Target, a bacterial deazaflavin-dependent nitroreductase family protein: MRLTEPAAPPTGLRRRFLRAPVHLYRIGLGRVLGRRFLLLHHVGRRSGAPRQAVLEVVNHEDTSGGFVVAVGFGQQTDWYRNLRAHPAARVESGRERVAVTAEFLGPEEAAEFMARYGRRHPKVAPRLCAAMGFEVDGSETDYREAGRHLRIVRLRRT

Starting minibinder, 93 residues: SRIARRIRRLARLERIQRRRYRRFLRRYGLDESLVDFIDEDDDDAPLAFPDPDEDSEDDSEAAYDHDALHFFRVMTSLLKRLRRMYEAELRRQ

A model of the two together, with the target as the first chain:
Amino acid sequence: MRLTEPAAPPTGLRRRFLRAPVHLYRIGLGRVLGRRFLLLHHVGRRSGAPRQAVLEVVNHEDTSGGFVVAVGFGQQTDWYRNLRAHPAARVESGRERVAVTAEFLGPEEAAEFMARYGRRHPKVAPRLCAAMGFEVDGSETDYREAGRHLRIVRLRRT
Amino acid sequence: SRIARRIRRLARLERIQRRRYRRFLRRYGLDESLVDFIDEDDDDAPLAFPDPDEDSEDDSEAAYDHDALHFFRVMTSLLKRLRRMYEAELRRQ
Repeated sequence: MRLTEPAAPPTGLRRRFLRAPVHLYRIGLGRVLGRRFLLLHHVGRRSGAPRQAVLEVVNHEDTSGGFVVAVGFGQQTDWYRNLRAHPAARVESGRERVAVTAEFLGPEEAAEFMARYGRRHPKVAPRLCAAMGFEVDGSETDYREAGRHLRIVRLRRT
Repeated sequence: SRIARRIRRLARLERIQRRRYRRFLRRYGLDESLVDFIDEDDDDAPLAFPDPDEDSEDDSEAAYDHDALHFFRVMTSLLKRLRRMYEAELRRQ
């Protein structure tokens, strides 16, 4: 497995329109986005103020009914840092509105998650790893190494 | 019918949005087949791309580009799901 620099992102869209997904939940269209996305209600780590972020769900845990989300290598995200400071949160996903507690996967647990993900999604996983800065050869060893670099968060139903 | 007209309009908007998303991916060297992952089942969703940081003070070019990628994914998914919702309603009539 090799670490690569992510492709340079594009420009040209107005900043405020790019945050439109939060507004979709405010007007009730979150139900239409289904289980692929969630609206996270979290607390600013410095201000204590309520914050909102729309996240894409990487995986749904069948037995717990929890949500798994991830942060790519090298990405700067306030929702992740806020959850580390205050793990109690709320999510809206599809028709569900649930209280959750954030659990942060350790390196070996994240490696196991990625090994399973690579087996379930053999066409998707290598391309997404490359986009996130990881060049993998498709082996379980490479997926485990990629997983150790990912910040994976389980949002466990409270 | 009004439902059929809504389906046709949503289908057109979806094709336009997918073309824009594909052009976006191509311009920045990303795999254009990522557009097709919007069509996978919810339980097989790919790993998340970087999400917008609502509290960020970062005005850099990189911050804009991450928001653009997220915007395309959410909006394309919305148009597809709305179209499918109206298609299902039409079948019940």

The site spans target helices, strands and loops, mixing apolar side chains, accessible backbone and several arginines. Every structure and binding outcome here is computed rather than measured. Each candidate is made from, and compared with, the best design so far, called the template.

## Candidate 1: p.Phe37Tyr, p.Asp43Pro

Binder Phe37 lies in helix 2 and Asp43 in a loop. The starting design cannot be placed reliably, so their contacts are unknown. According to the structural model, the pair decreases binding. Placement stays uncertain, leaving no contacts to explain why.

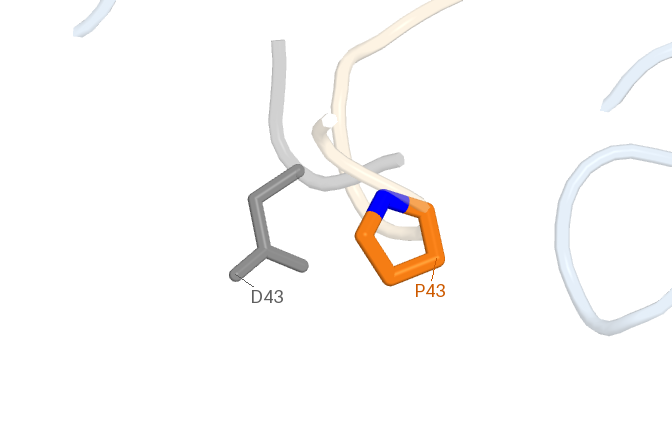
Around p.Asp43Pro, with the old binder laid onto the new pose, the old side chain is gray and the new orange; no target residue (otherwise blue) is near enough to draw. Dashes in these pictures mark polar contacts in a single prediction; some don't hold up in repeat predictions, and the text doesn't count them.

## Candidate 2: p.Asp51Lys, p.Met75Val

Binder Asp51 (loop) and Met75 (helix 3) likewise have no assignable partners. Note: these mutations are expected to leave binding about unchanged. The pose remains unresolved, and neither is kept.

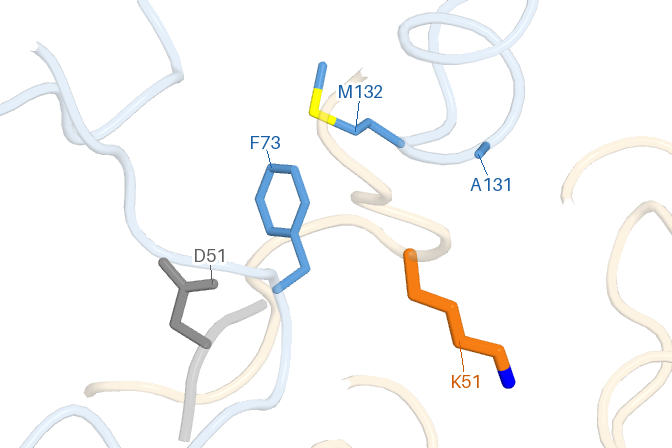
The p.Asp51Lys site, old binder laid onto the new pose, with target Phe73, Ala131 and Met132.

## Candidate 3: p.Ser77Phe

Binder Ser77, small and polar, sits in helix 3, its contacts unknown. With phenylalanine here, predicted association is strongly favored over the template. The binder now has a defined pose, with Phe77 against target Leu33, Arg36 and Phe37. Burying the ring on this largely apolar patch probably anchors the helix. This becomes the template.

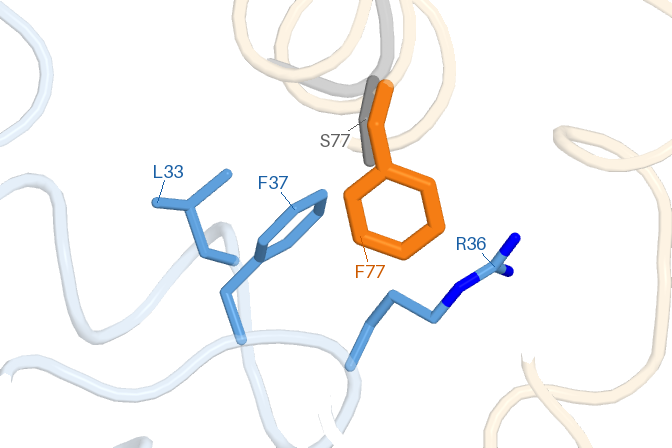
The p.Ser77Phe site with target Leu33, Arg36 and Phe37.

## Candidate 4: p.Ile16Tyr, p.Val74Ala

Binder Ile16 (helix 1) makes no lasting contact, while Val74 (helix 3) rests on target Pro21, Leu33 and Phe37. In a word, the prediction is worse, and by a wide margin. Ala74 loses target Pro21, Tyr16 finds no steady partner, and the pose shifts. Alanine may underfill the patch, though the tyrosine could also contribute.

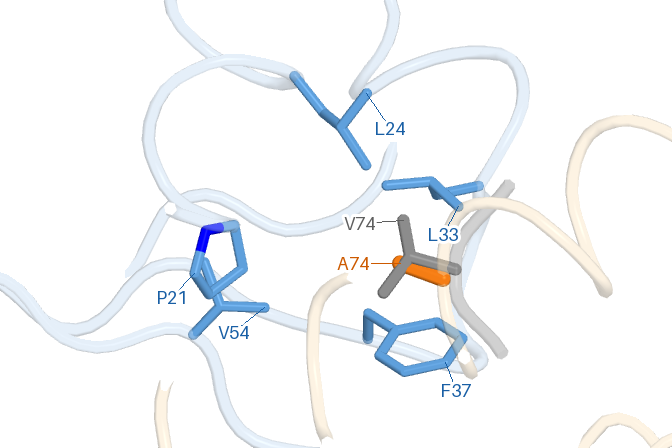
The p.Val74Ala site with target Pro21, Leu33 and Phe37.

## Candidate 5: p.Ser33Gln, p.Glu54Gln

Binder Ser33 (helix 2) hydrogen-bonds to target Arg127, and loop Glu54 grazes target Arg19 and Gln52. As modeled, the glutamines appear to leave binding essentially unaffected. Gln33 keeps the bond, while Gln54 meets target Val22 and bonds to Arg19 through backbone. Lost packing on target Leu128 may offset these gains. The template stays.

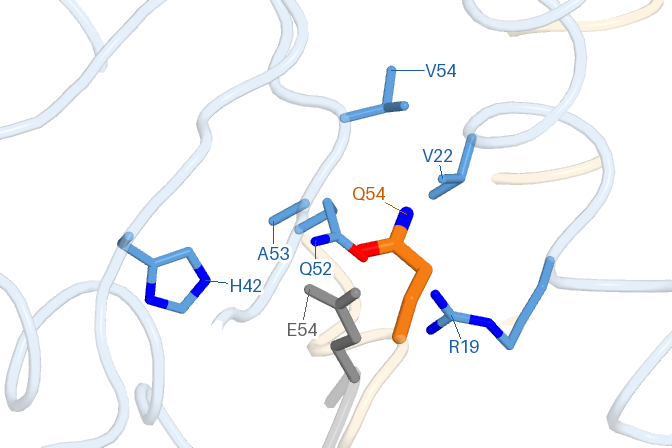
The p.Glu54Gln site with target Arg19, Val22 and Gln52.

## Candidate 6: p.Phe37Leu, p.Pro46Gly

Binder Phe37 (helix 2) touches target Val124 and Leu128 and makes a backbone hydrogen bond to Arg36. Binder loop Pro46 also touches Leu128. Built from the template, this variant is the stronger predicted binder. Leu37 lies against target Val124 and Arg127, and the Gly46 backbone bonds to target Tyr117. Glycine may allow a conformation that proline forbids, but neither mutation is tested alone. Both carry forward.

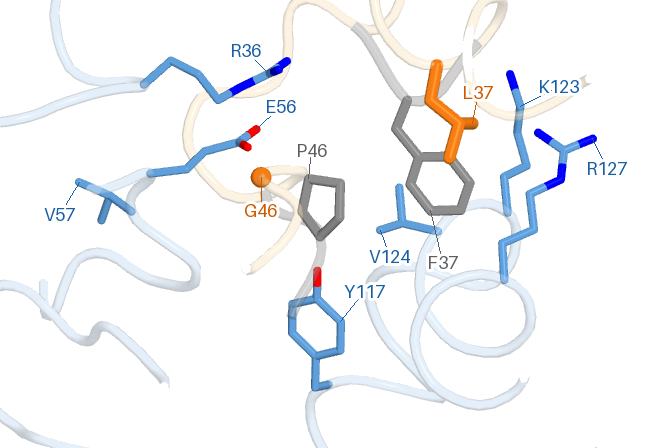
The p.Phe37Leu and p.Pro46Gly sites with target Tyr117, Val124 and Arg127.

## Candidate 7: p.Ala45Val, p.Phe49Leu

In the binder loop, Ala45 skims target residues including Arg36 and Val124, and Phe49 leans on target Phe73. According to the structural model, the pair decreases binding. Val45 presses on Arg36 and Val124, but Leu49 has no stable contact and the pose moves. Added bulk at 45 or the lost ring at 49 could be responsible.

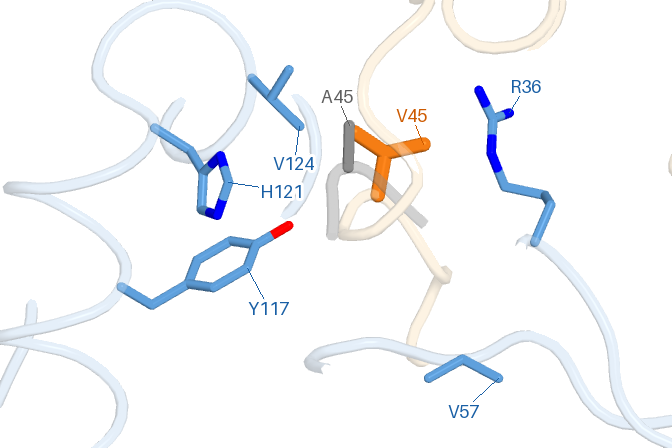
The p.Ala45Val site with target Arg36, His121 and Val124.

## Candidate 8: p.His70Met, p.Phe71Ser

In binder helix 3, His70 touches target Pro21 and bonds to the Val54 backbone, while Phe71 covers target Leu18, Ala20 and Pro21. Note: the pair is expected to leave the complex about as stable. In a shifted pose, Met70 reaches target Phe37, and Ser71 bonds to the backbone of target Phe17 and Leu18. New contacts seemingly balance old ones, and neither mutation is kept.

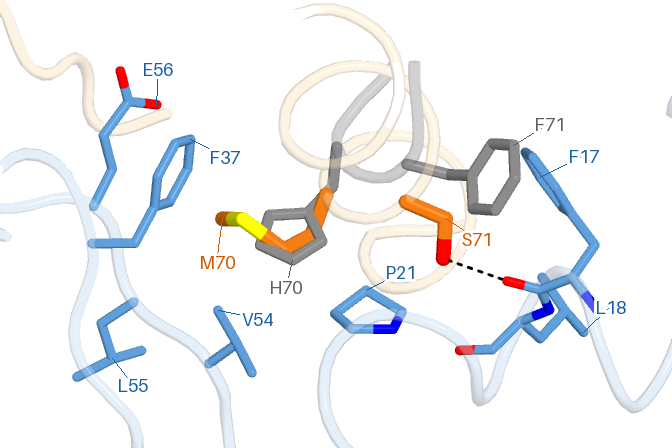
The p.His70Met and p.Phe71Ser sites with target Phe17, Leu18 and Phe37.

## Candidate 9: p.Asp42Gln

Binder loop Asp42 only brushes target Arg36 and His121. With glutamine here, predicted association is disfavored relative to the template. Gln42 hydrogen-bonds to His121, but binder Asp44 loses its bond to target His60, and binder His70 and Phe71 leave target Pro21. The local gain apparently costs more elsewhere.

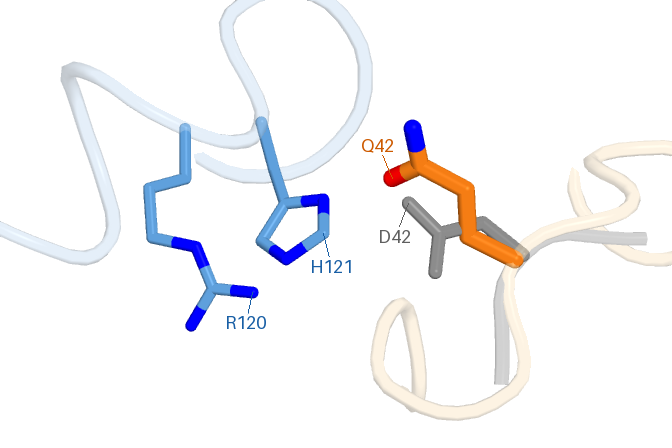
The p.Asp42Gln site with target Arg120 and His121.

## Candidate 10: p.Asp59Ser, p.Phe77Tyr

Binder loop Asp59 makes a backbone hydrogen bond with target Thr11, and Phe77 sits on target Leu33, Arg36 and Phe37. Summed up in a word, the prediction is worse. Ser59 loses Thr11, whereas Tyr77 keeps the same partners. Either the released loop or a hydroxyl in apolar surroundings might explain it.

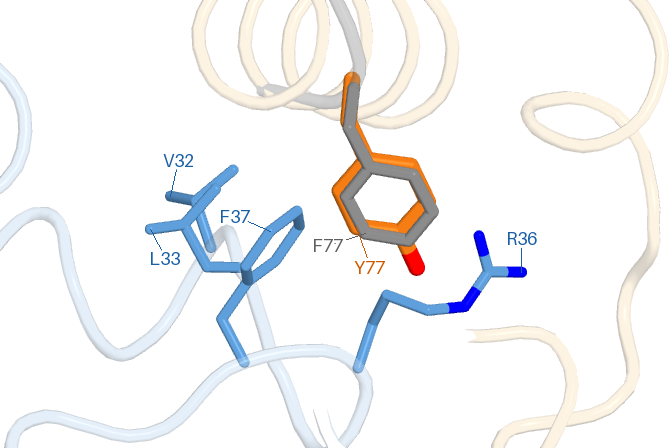
The p.Phe77Tyr site with target Val32, Leu33, Arg36 and Phe37.

## Candidate 11: p.Pro50Ser, p.Asp51Thr

In the binder loop, Pro50 scarcely reaches target Gly72 and Phe73, and Asp51 hydrogen-bonds to target Trp79. The modeled pair appears to enhance binding. Ser50 takes over the Trp79 bond and touches target Leu55. Thr51 pairs backbone to backbone with target Val54 and nestles against Pro21 and Val22. Threonine, with both methyl and hydroxyl, plausibly suits this mixed surface, though either mutation may drive the gain. Both join the template.

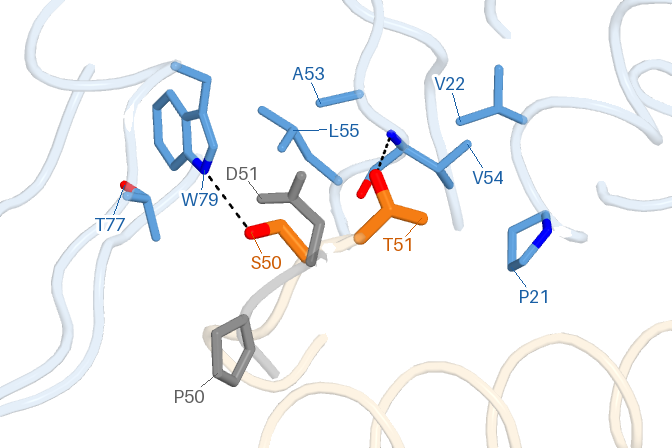
The p.Pro50Ser and p.Asp51Thr sites with target Pro21, Val54 and Trp79.

## Candidate 12: p.Leu47Lys, p.Phe49Ile

Binder loop Leu47 contacts target Leu128 and bonds through backbone to Glu56. Binder Phe49 now rests on target Glu56 and Ala131. This variant is predicted to be by far the weaker binder. The pose shifts, Lys47 moves to target His121 and Val124, and Ile49 makes only glancing contact. Charge in an apolar position probably hurts, and losing the ring may too.

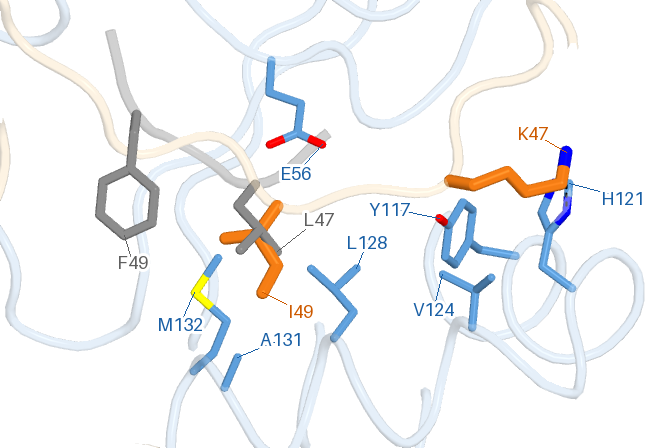
The p.Leu47Lys and p.Phe49Ile sites, old binder laid onto the new pose, with target Glu56, His121 and Leu128.

## Candidate 13: p.Arg73Gln

Binder Arg73 (helix 3) forms a salt bridge with target Glu56. According to the structural model, glutamine leaves binding about the same. Gln73 only grazes target Phe37 and Glu56, so the bridge may add little net stability, as is common when water competes for charges. The template retains arginine.

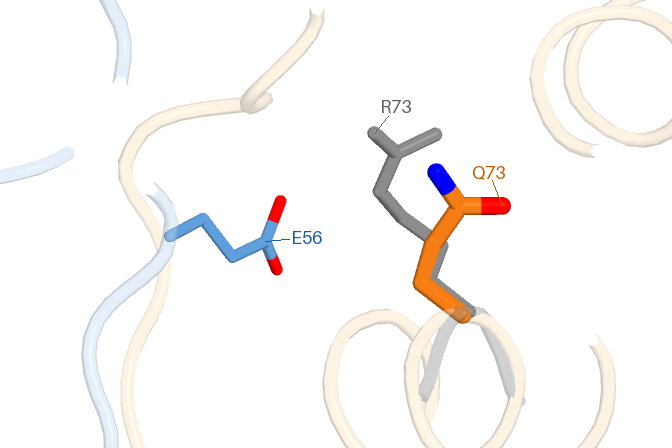
The p.Arg73Gln site with target Glu56.

## Candidate 14: p.Tyr64Trp

Binder Tyr64 (helix 3) lies against target Arg14 and Leu18. Note: tryptophan is expected to leave binding roughly unchanged. Trp64 instead meets target Pro9 and Pro10 and bonds to the Ala7 backbone, apparently an even trade. Tyrosine stays.

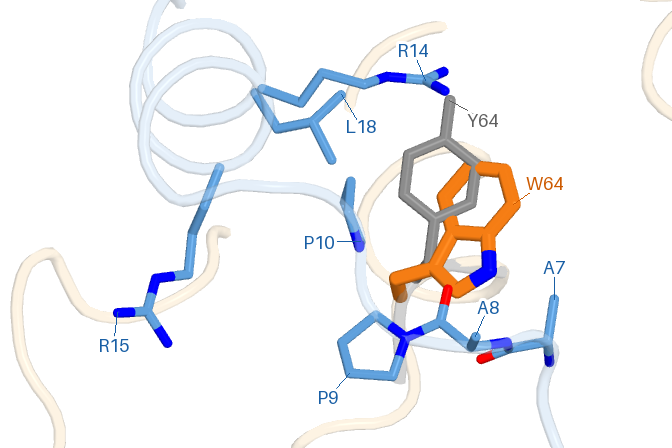
The p.Tyr64Trp site with target Ala7, Pro9, Pro10 and Arg14.

## Candidate 15: p.Ala48Gly, p.Asp65Val

Binder loop Ala48 touches target Ala70 and Met132, while Asp65 (helix 3) has no steady partner. For the binder carrying both mutations, predicted association is favored over the template. Gly48 pairs its backbone with that of target Gly72, and binder Phe49 does likewise with target Glu56. Val65 gains no lasting contact, so a closer-fitting loop is the likelier explanation, although untested alone. Both are kept.

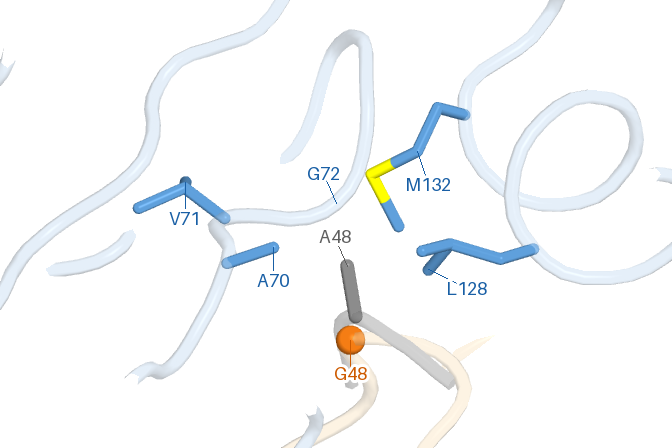
The p.Ala48Gly site with target Ala70, Gly72 and Met132.

## What the predictions favor

Candidate 15 is the best overall, with a confidently modeled interface and far better predicted binding than the start. It carries p.Phe37Leu, p.Pro46Gly, p.Ala48Gly, p.Pro50Ser, p.Asp51Thr, p.Asp65Val and p.Ser77Phe.

Final sequence: SRIARRIRRLARLERIQRRRYRRFLRRYGLDESLVDLIDEDDDDAGLGFSTPDEDSEDDSEAAYVHDALHFFRVMTFLLKRLRRMYEAELRRQ

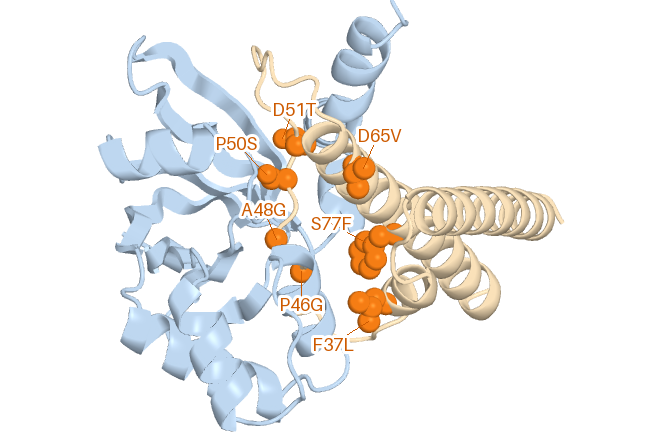
The final complex, target pale blue and binder pale orange, with side chains differing from the start as orange spheres.

The predictions favor an apolar face on binder helix 3, with Phe77 and Val74 covering target Leu33 and Phe37, flanked by binder Met75 and Leu78. Only Phe77 has its benefit isolated by a single mutation.

They also favor a binder loop that bonds to target backbone, with glycines at 46 and 48, small hydroxyl side chains at 50 and 51, and apolar Leu47 and Phe49. Binder Leu37 rests on target Arg127, while acidic binder residues meet target Arg15, Arg19, Arg35 and Arg51.

Avoid serine at binder position 77 and glutamine at 42. Paired mutations also caution against shrinking Val74, enlarging Ala45, charging position 47, removing the ring at 49 or adding a hydroxyl to Phe77. Binder positions 64 and 73 appear more forgiving.